# Tuning a nanobody against a putative quinol monooxygenase

The target is a putative quinol monooxygenase from Mammaliicoccus sciuri. The site combines helices, strands and the C-terminal tail, with aromatic and aliphatic side chains alongside histidines and charged groups.

Target sequence: MVEKDYVYCTAIIKSTNKVDYDQLIDIFKELEKNTSEEEGCISFQVIPMLKEKGTIALWEVWKDKEAFYKHHSFSHTIRIAEQKLTEVIVFESSVKLEI

Starting nanobody (VHH): QVQLQESGGGLVQAGGSLRLSCAASGGIDHLFAMAWFRQAPGKAREFAAGIIVKSGSTDYEDSVKGRFTISRDNAKNTMYLQMNSLKPEDTAVYYCAAEVVSWYGASYKESNFDYWGKGTQVTVSS

Predicted structure:
């Protein structure tokens, strides 16, 4: 079944305030663009939340678990993570993920 | 499954040095980061040092910065912790840990790590 094996992930991340919120959104919109080009990415949406809370929602759909894991090893993902611009507040997935 | 095995712990006098090793095996193709956590007797397990696998970028807890150096040999899938100028307060069980998910700015929170070694004891005598 086409959508049966998809991996759905939802995250809420919060700014560490190393950059302005508007700059943070620009950085994550670039991540959104680069991530959408990954072979196994069905959907990757960066949703700005309330600016005064400094939060972003991520809505992700991956072809399979391998696509999800591979996303975290691409240079465009690592480059952002190394800057320590956000902290994860919530992470949920539609399947049990093994690291 | 990722499997982690620490070695190199032991007894050392204050001011001395030790090098810890953590060999990783199993499903390691997508590791994002590896880290050393330590747990002193009666205390919570705390972050000591971390490394981003593919970039080599490192981070340190303030109390060990300048004294500890984390590194990784990607060919051997082995992480090292060089501990210099050891103090009695460095006495702890040191755990190797690994994570696959970047968390888009990982803070090296204990809860972000799903794979753990069994730990190796480091004892620093005065």
């Amino acid at each position: 079944m086409v959508e049966k094996d998809y991996v759905y992930c939802t995250a809420i991340i919060k700014s560490t305030n190393k950059v302005d919120y508007d700059q943070l959104i620009d950085i994550f919109k670039e991540l959104e663009k680069n991530t959408s080009e990954e072979e196994g990415c069905i959907s990757f949406q960066v949703i700005p939340m309330l600016k005064e809370k400094g939060t972003i929602a991520l809505w992700e759909v991956w072809k399979d678990k391998e696509a999800f894991y591979k996303h975290h090893s691409f240079s465009h993902t690592i480059r952002i993570a190394e800057q320590k611009l956000t902290e994860v507040i919530v992470f949920e997935s539609s399947v049990k993920l093994e690291i | 499954q990722v499997q982690l095995q620490e070695s190199g712990g032991g007894l050392v006098q204050a001011g001395g040095s030790l090098r810890l090793s953590c060999a990783a095996s199993g499903g390691i193709d997508h590791l994002f980061a590896m880290a050393w956590f330590r747990q002193a007797p009666g205390k919570a397990r705390e972050f000591a040092a971390g490394i981003i696998v593919k970039s080599g970028s490192t981070d340190y807890e303030d109390s060990v910065k300048g004294r500890f150096t984390i590194s990784r040999d990607n060919a051997k899938n082995t992480m090292y912790l060089q501990m210099n100028s050891l103090k009695p307060e460095d006495t702890a069980v040191y755990y190797c840990a690994a994570e696959v998910v970047s968390w888009y700015g990982a803070s090296y929170k204990e809860s972000n790590f799903d794979y753990w070694g069994k730990g190796t004891q480091v004892t620093v005598s005065s």

All structures and outcomes here come from computational prediction, not measurement. Numbering is sequential along each chain and follows no antibody scheme. Each candidate makes one or more swaps in the working design, meaning the best binder so far, and is compared with it.

## 1. S102A

The binding outlook for S102A is likely very negative. In the starting binder, this CDR3 serine lies against target H72 and hydrogen-bonds to it, partly through backbone. With alanine, no reliable complex is predicted. The missing hydroxyl may matter in this setting, but so may a change in loop shape.

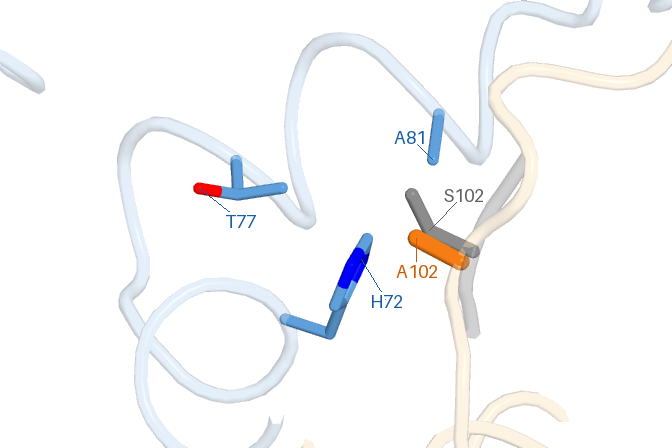
S102A near target H72, T77 and A81, with the old side chain gray, the new one orange and target residues blue. These views use one predicted model apiece and draw its polar contacts as dashes; the discussion ignores those that don't recur across predictions.

## 2. N112L

With N112L, predicted binding improves relative to the working design. The CDR3 asparagine only grazes target V88 and I99, whereas leucine settles against V88. A nonpolar side chain probably suits that strand valine better than an amide does. N112L is carried forward.

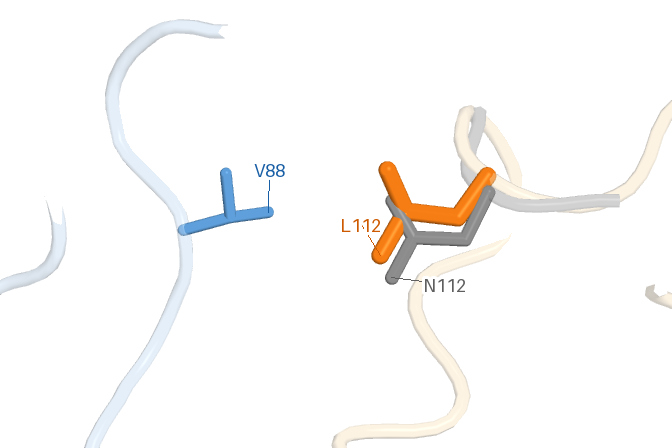
N112L beside target V88.

## 3. S102P+Y104F

The interface after S102P+Y104F is predicted to be far less stable. Binder Y104, in CDR3, sits in a pocket of target F28, L31, F44, L58, H71, H72 and T77, hydrogen-bonding to E60 and H71. Phenylalanine keeps the ring without its hydroxyl, while proline removes serine's hydrogen-bond donors beside target H72. The binder's placement becomes uncertain, and either swap could be responsible.

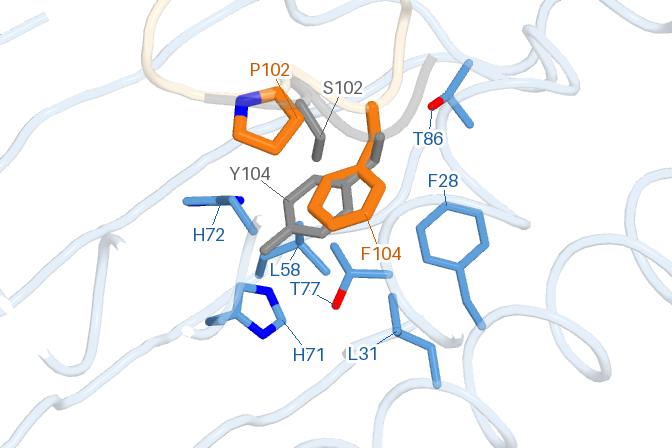
S102P+Y104F with target F28, L31, L58, H71, H72, T77 and T86.

## 4. F32M+Y104L

For F32M+Y104L, the predicted binding outlook is strongly negative. Binder F32, in CDR1, rests on target I78 and A81, and binder Y104 fills the pocket. Both replacements are hydrophobic but lack a ring, and leucine cannot supply tyrosine's side-chain hydrogen bonds. No convincing complex emerges to show which loss matters more.

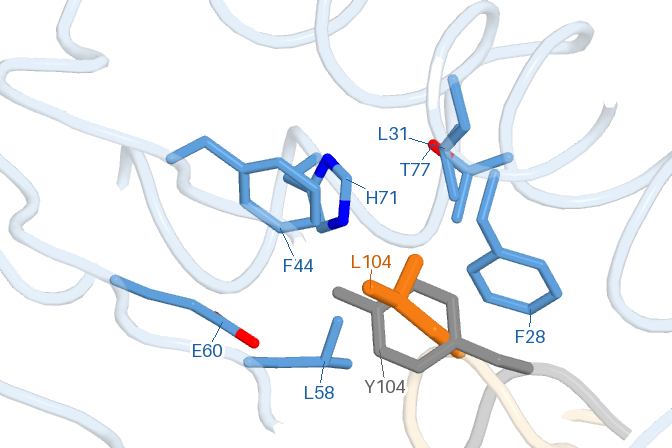
Y104L among target F28, L31, F44, L58, E60, H71 and T77.

## 5. W103P

With W103P, predicted binding deteriorates. The CDR3 tryptophan spans target V88, F91 and I99, while proline reaches only V88. Binder S102 also loses a hydrogen bond to target H72, and binder K109 its salt bridge to target E87. New packing, including binder V101 on target F91, apparently cannot compensate.

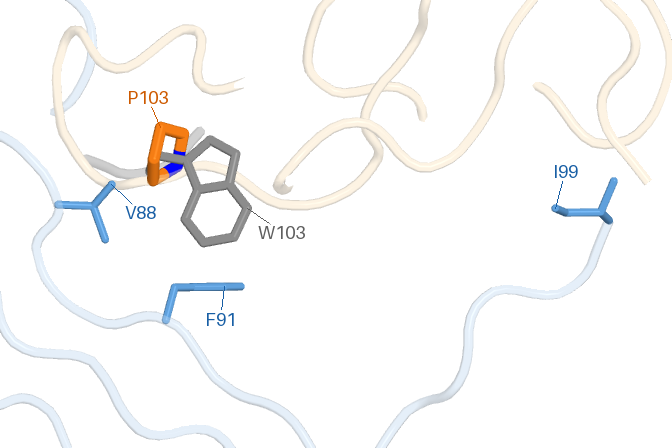
W103P with target V88, F91 and I99.

## 6. S102P

After S102P alone, the modelled interface is far less stable, with no dependable binding arrangement. Proline restricts the backbone and cannot reproduce all of serine's hydrogen bonding to target H72. Either effect might unsettle this version of CDR3, but the contacts leave the cause open. The working design still carries only N112L.

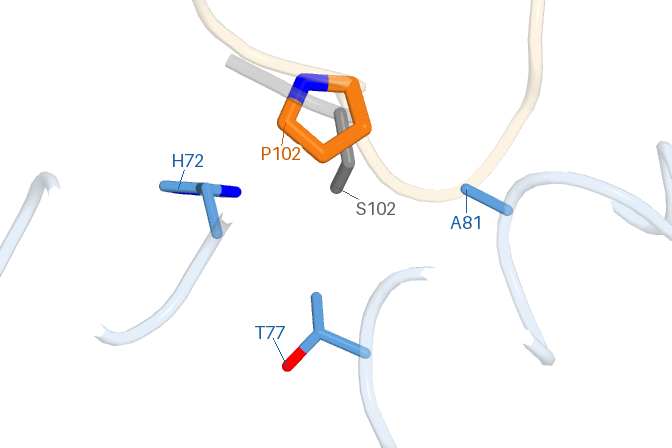
S102P near target H72, T77 and A81.

## 7. I28T+S107D

The binding outlook for I28T+S107D is predicted to be positive. Binder position 28, in CDR1, makes no lasting target contact before or after. In CDR3, S107 has none either, and aspartate puts a negative charge near target E87, which would ordinarily be unfavorable.

These local contacts do not explain the gain. Elsewhere, binder W103 picks up target C9 and A11, and binder V101 picks up target Y69, while contacts with target I99 fall away. The loop may be seating differently, though neither swap can be credited alone. Both are carried forward.

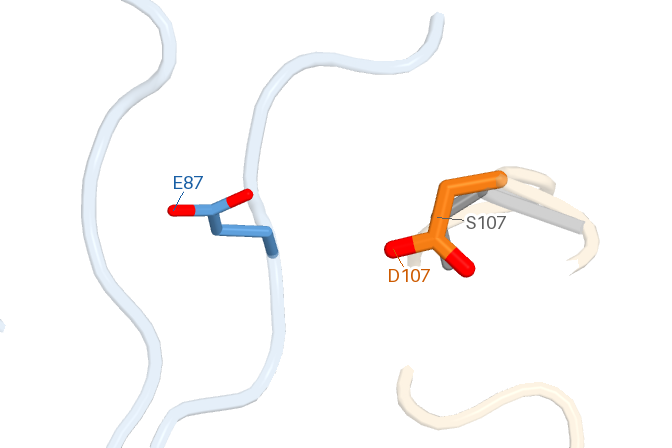
S107D near target E87.

## 8. G105S

With G105S, predicted binding improves greatly over the working design. The CDR3 glycine only brushes target A81 and T86, whereas serine hydrogen-bonds to the backbone of T86. That bond, perhaps helped by reduced flexibility, could steady the loop right beside binder Y104. G105S joins the working design.

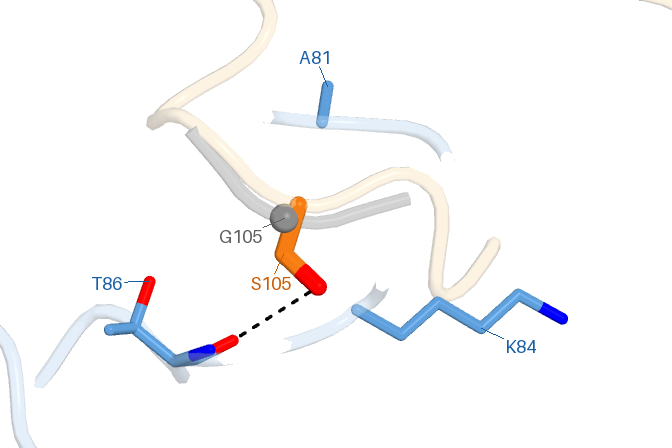
G105S with target A81, K84 and T86.

## 9. K54W+Y104Q

The interface after K54W+Y104Q is expected to be much less stable. Binder K54, in CDR2, lies along target S73 and I78, where tryptophan adds considerable bulk. Glutamine at binder position 104 can hydrogen-bond but offers no ring to target F28, L31 and L58. The binder cannot be placed reliably, and the two effects remain entangled.

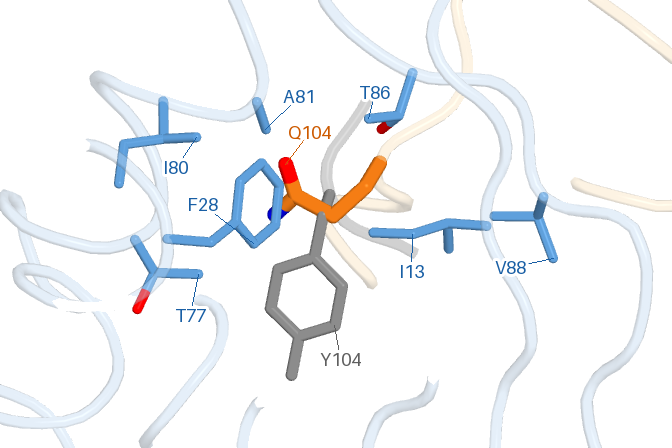
Y104Q with target I13, F28, T77, I80, A81, T86 and V88.

## 10. Y115F

For Y115F, the predicted binding outlook is neutral. This tyrosine at the end of CDR3 skims target L97, E98 and I99, and phenylalanine packs against the latter two. Binder D114 gains target L97, while binder V101 loses target Y69. The changes may offset each other, or packing on the tail may be worth little. The working design keeps Y115.

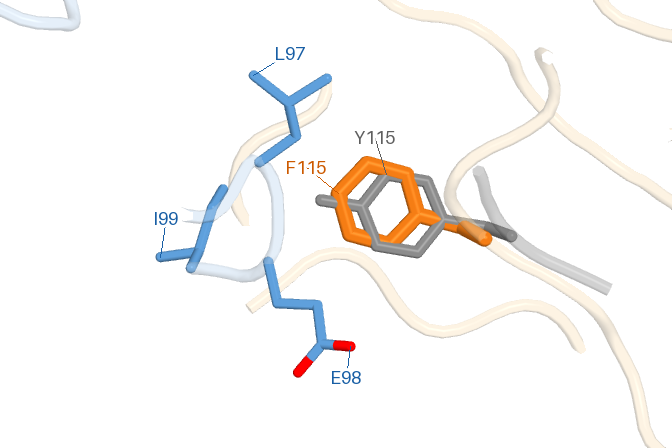
Y115F beside target L97, E98 and I99.

## 11. F32H+S105D

With F32H+S105D, predicted binding deteriorates sharply, leaving no trustworthy pose. Histidine offers a more polar ring where binder F32 meets target I78 and A81. Aspartate brings a charge where binder S105 bonds to the backbone of target T86, next to acidic E87. Both are plausible liabilities, but neither is tested alone.

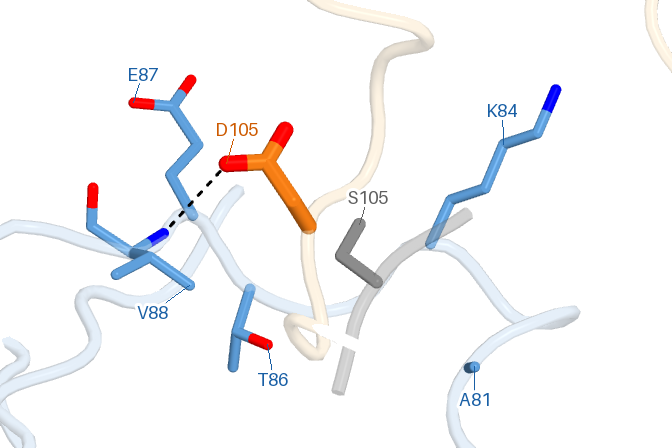
S105D with target A81, K84, T86, E87 and V88.

## 12. I52K

After I52K, the modelled interface is far less stable. Binder I52, in CDR2, makes a hydrophobic contact with target I78. The lysine variant has no well-defined bound position, possibly because burying a charge against that isoleucine is costly, even with target E82 nearby.

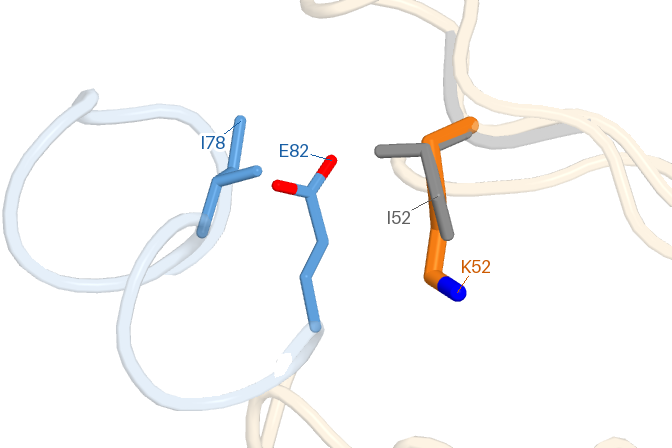
I52K laid onto the earlier design's pose, with target I78 and E82.

## 13. V101W+Y104W

The computed binding outlook for V101W+Y104W is strongly negative. Binder V101, in CDR3, fits against target F68, Y69 and H72, next to the pocket holding binder Y104. Enlarging both side chains may overcrowd this region, although there is no credible complex in which to check.

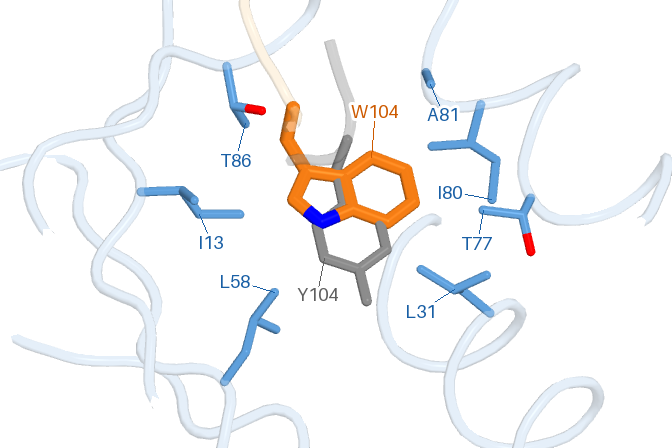
Y104W with target I13, L31, L58, T77, I80, A81 and T86.

## 14. Y104W

With Y104W alone, predicted binding deteriorates relative to the working design. Tryptophan still occupies the pocket and hydrogen-bonds to target H71. It gains packing on target A11 and E60, but loses the E60 hydrogen bond and packing on L31, F44 and T77. Tyrosine's shape and hydroxyl seem the better match. The drop is milder than in candidate 13, suggesting that V101W adds to the damage there.

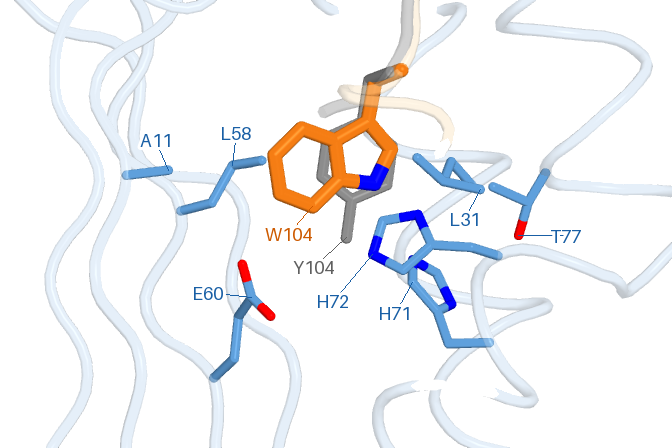
Y104W among target A11, L31, L58, E60, H71, H72 and T77.

## 15. S102P

After S102P in the current working design, the interface is predicted to be about as stable as before. Proline stays against target H72 without the hydrogen bonds, and binder I52, W103 and A106 gain packing on target E82, F68 and A81, respectively.

The same swap is very costly in candidate 6, so its effect depends on context. I28T, S107D and G105S have arrived since then and may support the loop enough to make those bonds dispensable. The working design retains S102.

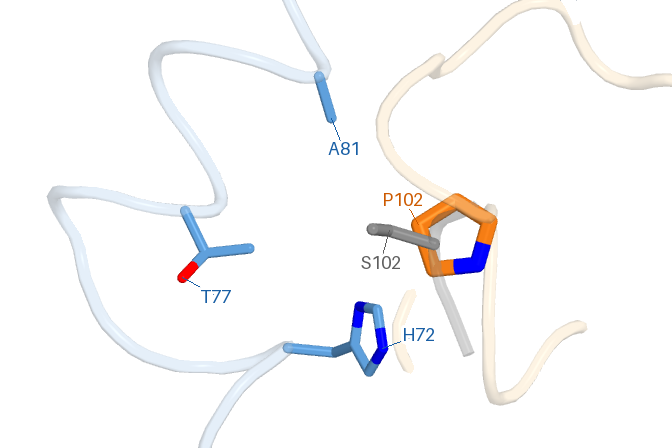
S102P with target H72, T77 and A81.

## 16. S102D+Y104M

For S102D+Y104M, the predicted binding outlook is very negative. Aspartate adds charge where binder S102 meets target H72, and methionine lacks both the ring that fills the pocket and the hydroxyl suited to target E60 and H71. The prediction settles on no clear complex, so the blame cannot be divided.

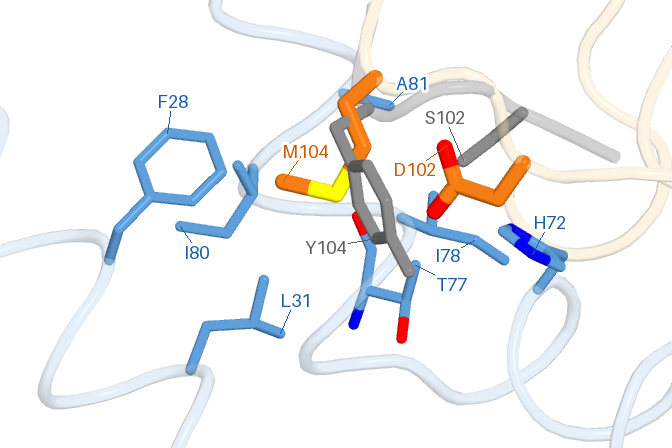
S102D+Y104M laid onto the earlier design's pose, with target F28, L31, H72, T77, I78, I80 and A81.

## 17. S105T

With S105T, predicted binding is essentially unchanged. Threonine preserves the hydrogen bond to the backbone of target T86, consistent with the hydroxyl being the useful feature and the extra methyl being tolerated. The working design keeps S105.

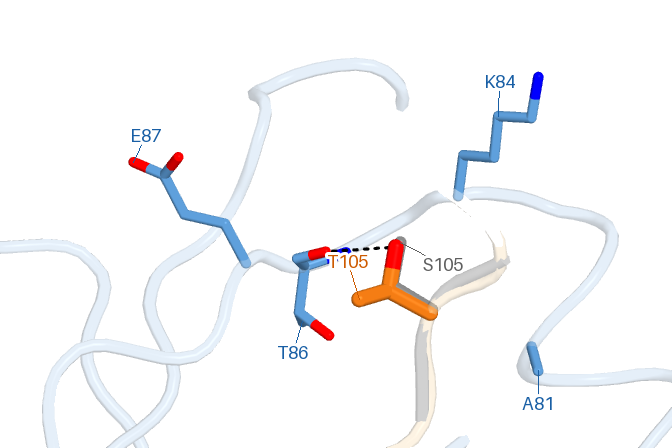
S105T with target A81, K84, T86 and E87.

## What this target wants from a binder

The best design overall is candidate 8, carrying I28T+G105S+S107D+N112L. Its interface is confidently modelled, and it is predicted to bind far better than the starting nanobody.

Final sequence: QVQLQESGGGLVQAGGSLRLSCAASGGTDHLFAMAWFRQAPGKAREFAAGIIVKSGSTDYEDSVKGRFTISRDNAKNTMYLQMNSLKPEDTAVYYCAAEVVSWYSADYKESLFDYWGKGTQVTVSS

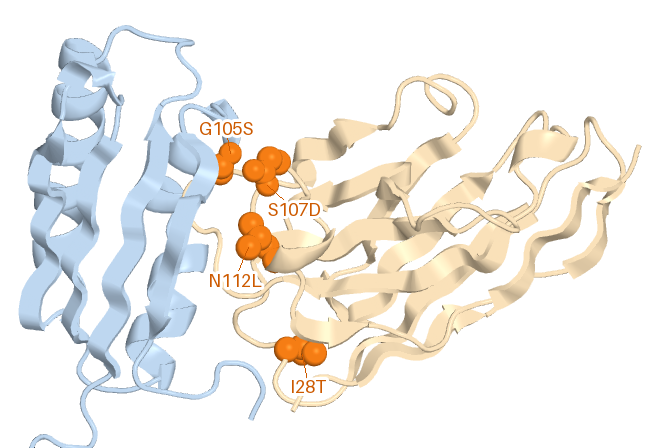
The whole final complex, with the target pale blue, the binder pale orange and side chains that differ from the start as orange spheres.

The predictions favor an interface built around CDR3, with tyrosine at binder position 104 packing into the hydrophobic pocket and hydrogen-bonding to target E60 and H71. Beside it, they favor tryptophan over proline at 103, covering target C9, A11, V88 and F91, and serine or threonine at 105 to reach the backbone of target T86. Leucine at binder position 112 adds nonpolar contact with target V88 and F91.

On the helical side, the favored design keeps binder F32 and I52 against target I78, and compact binder V101 and S102 against target H72. Serine is the safer choice at 102, since proline is tolerated only in the later background. I28T+S107D is favored as a pair, for reasons that remain unclear.

The predictions argue against lysine at binder position 52 and against replacing binder Y104. Every candidate that changes this tyrosine fares worse, although only tryptophan is tested alone.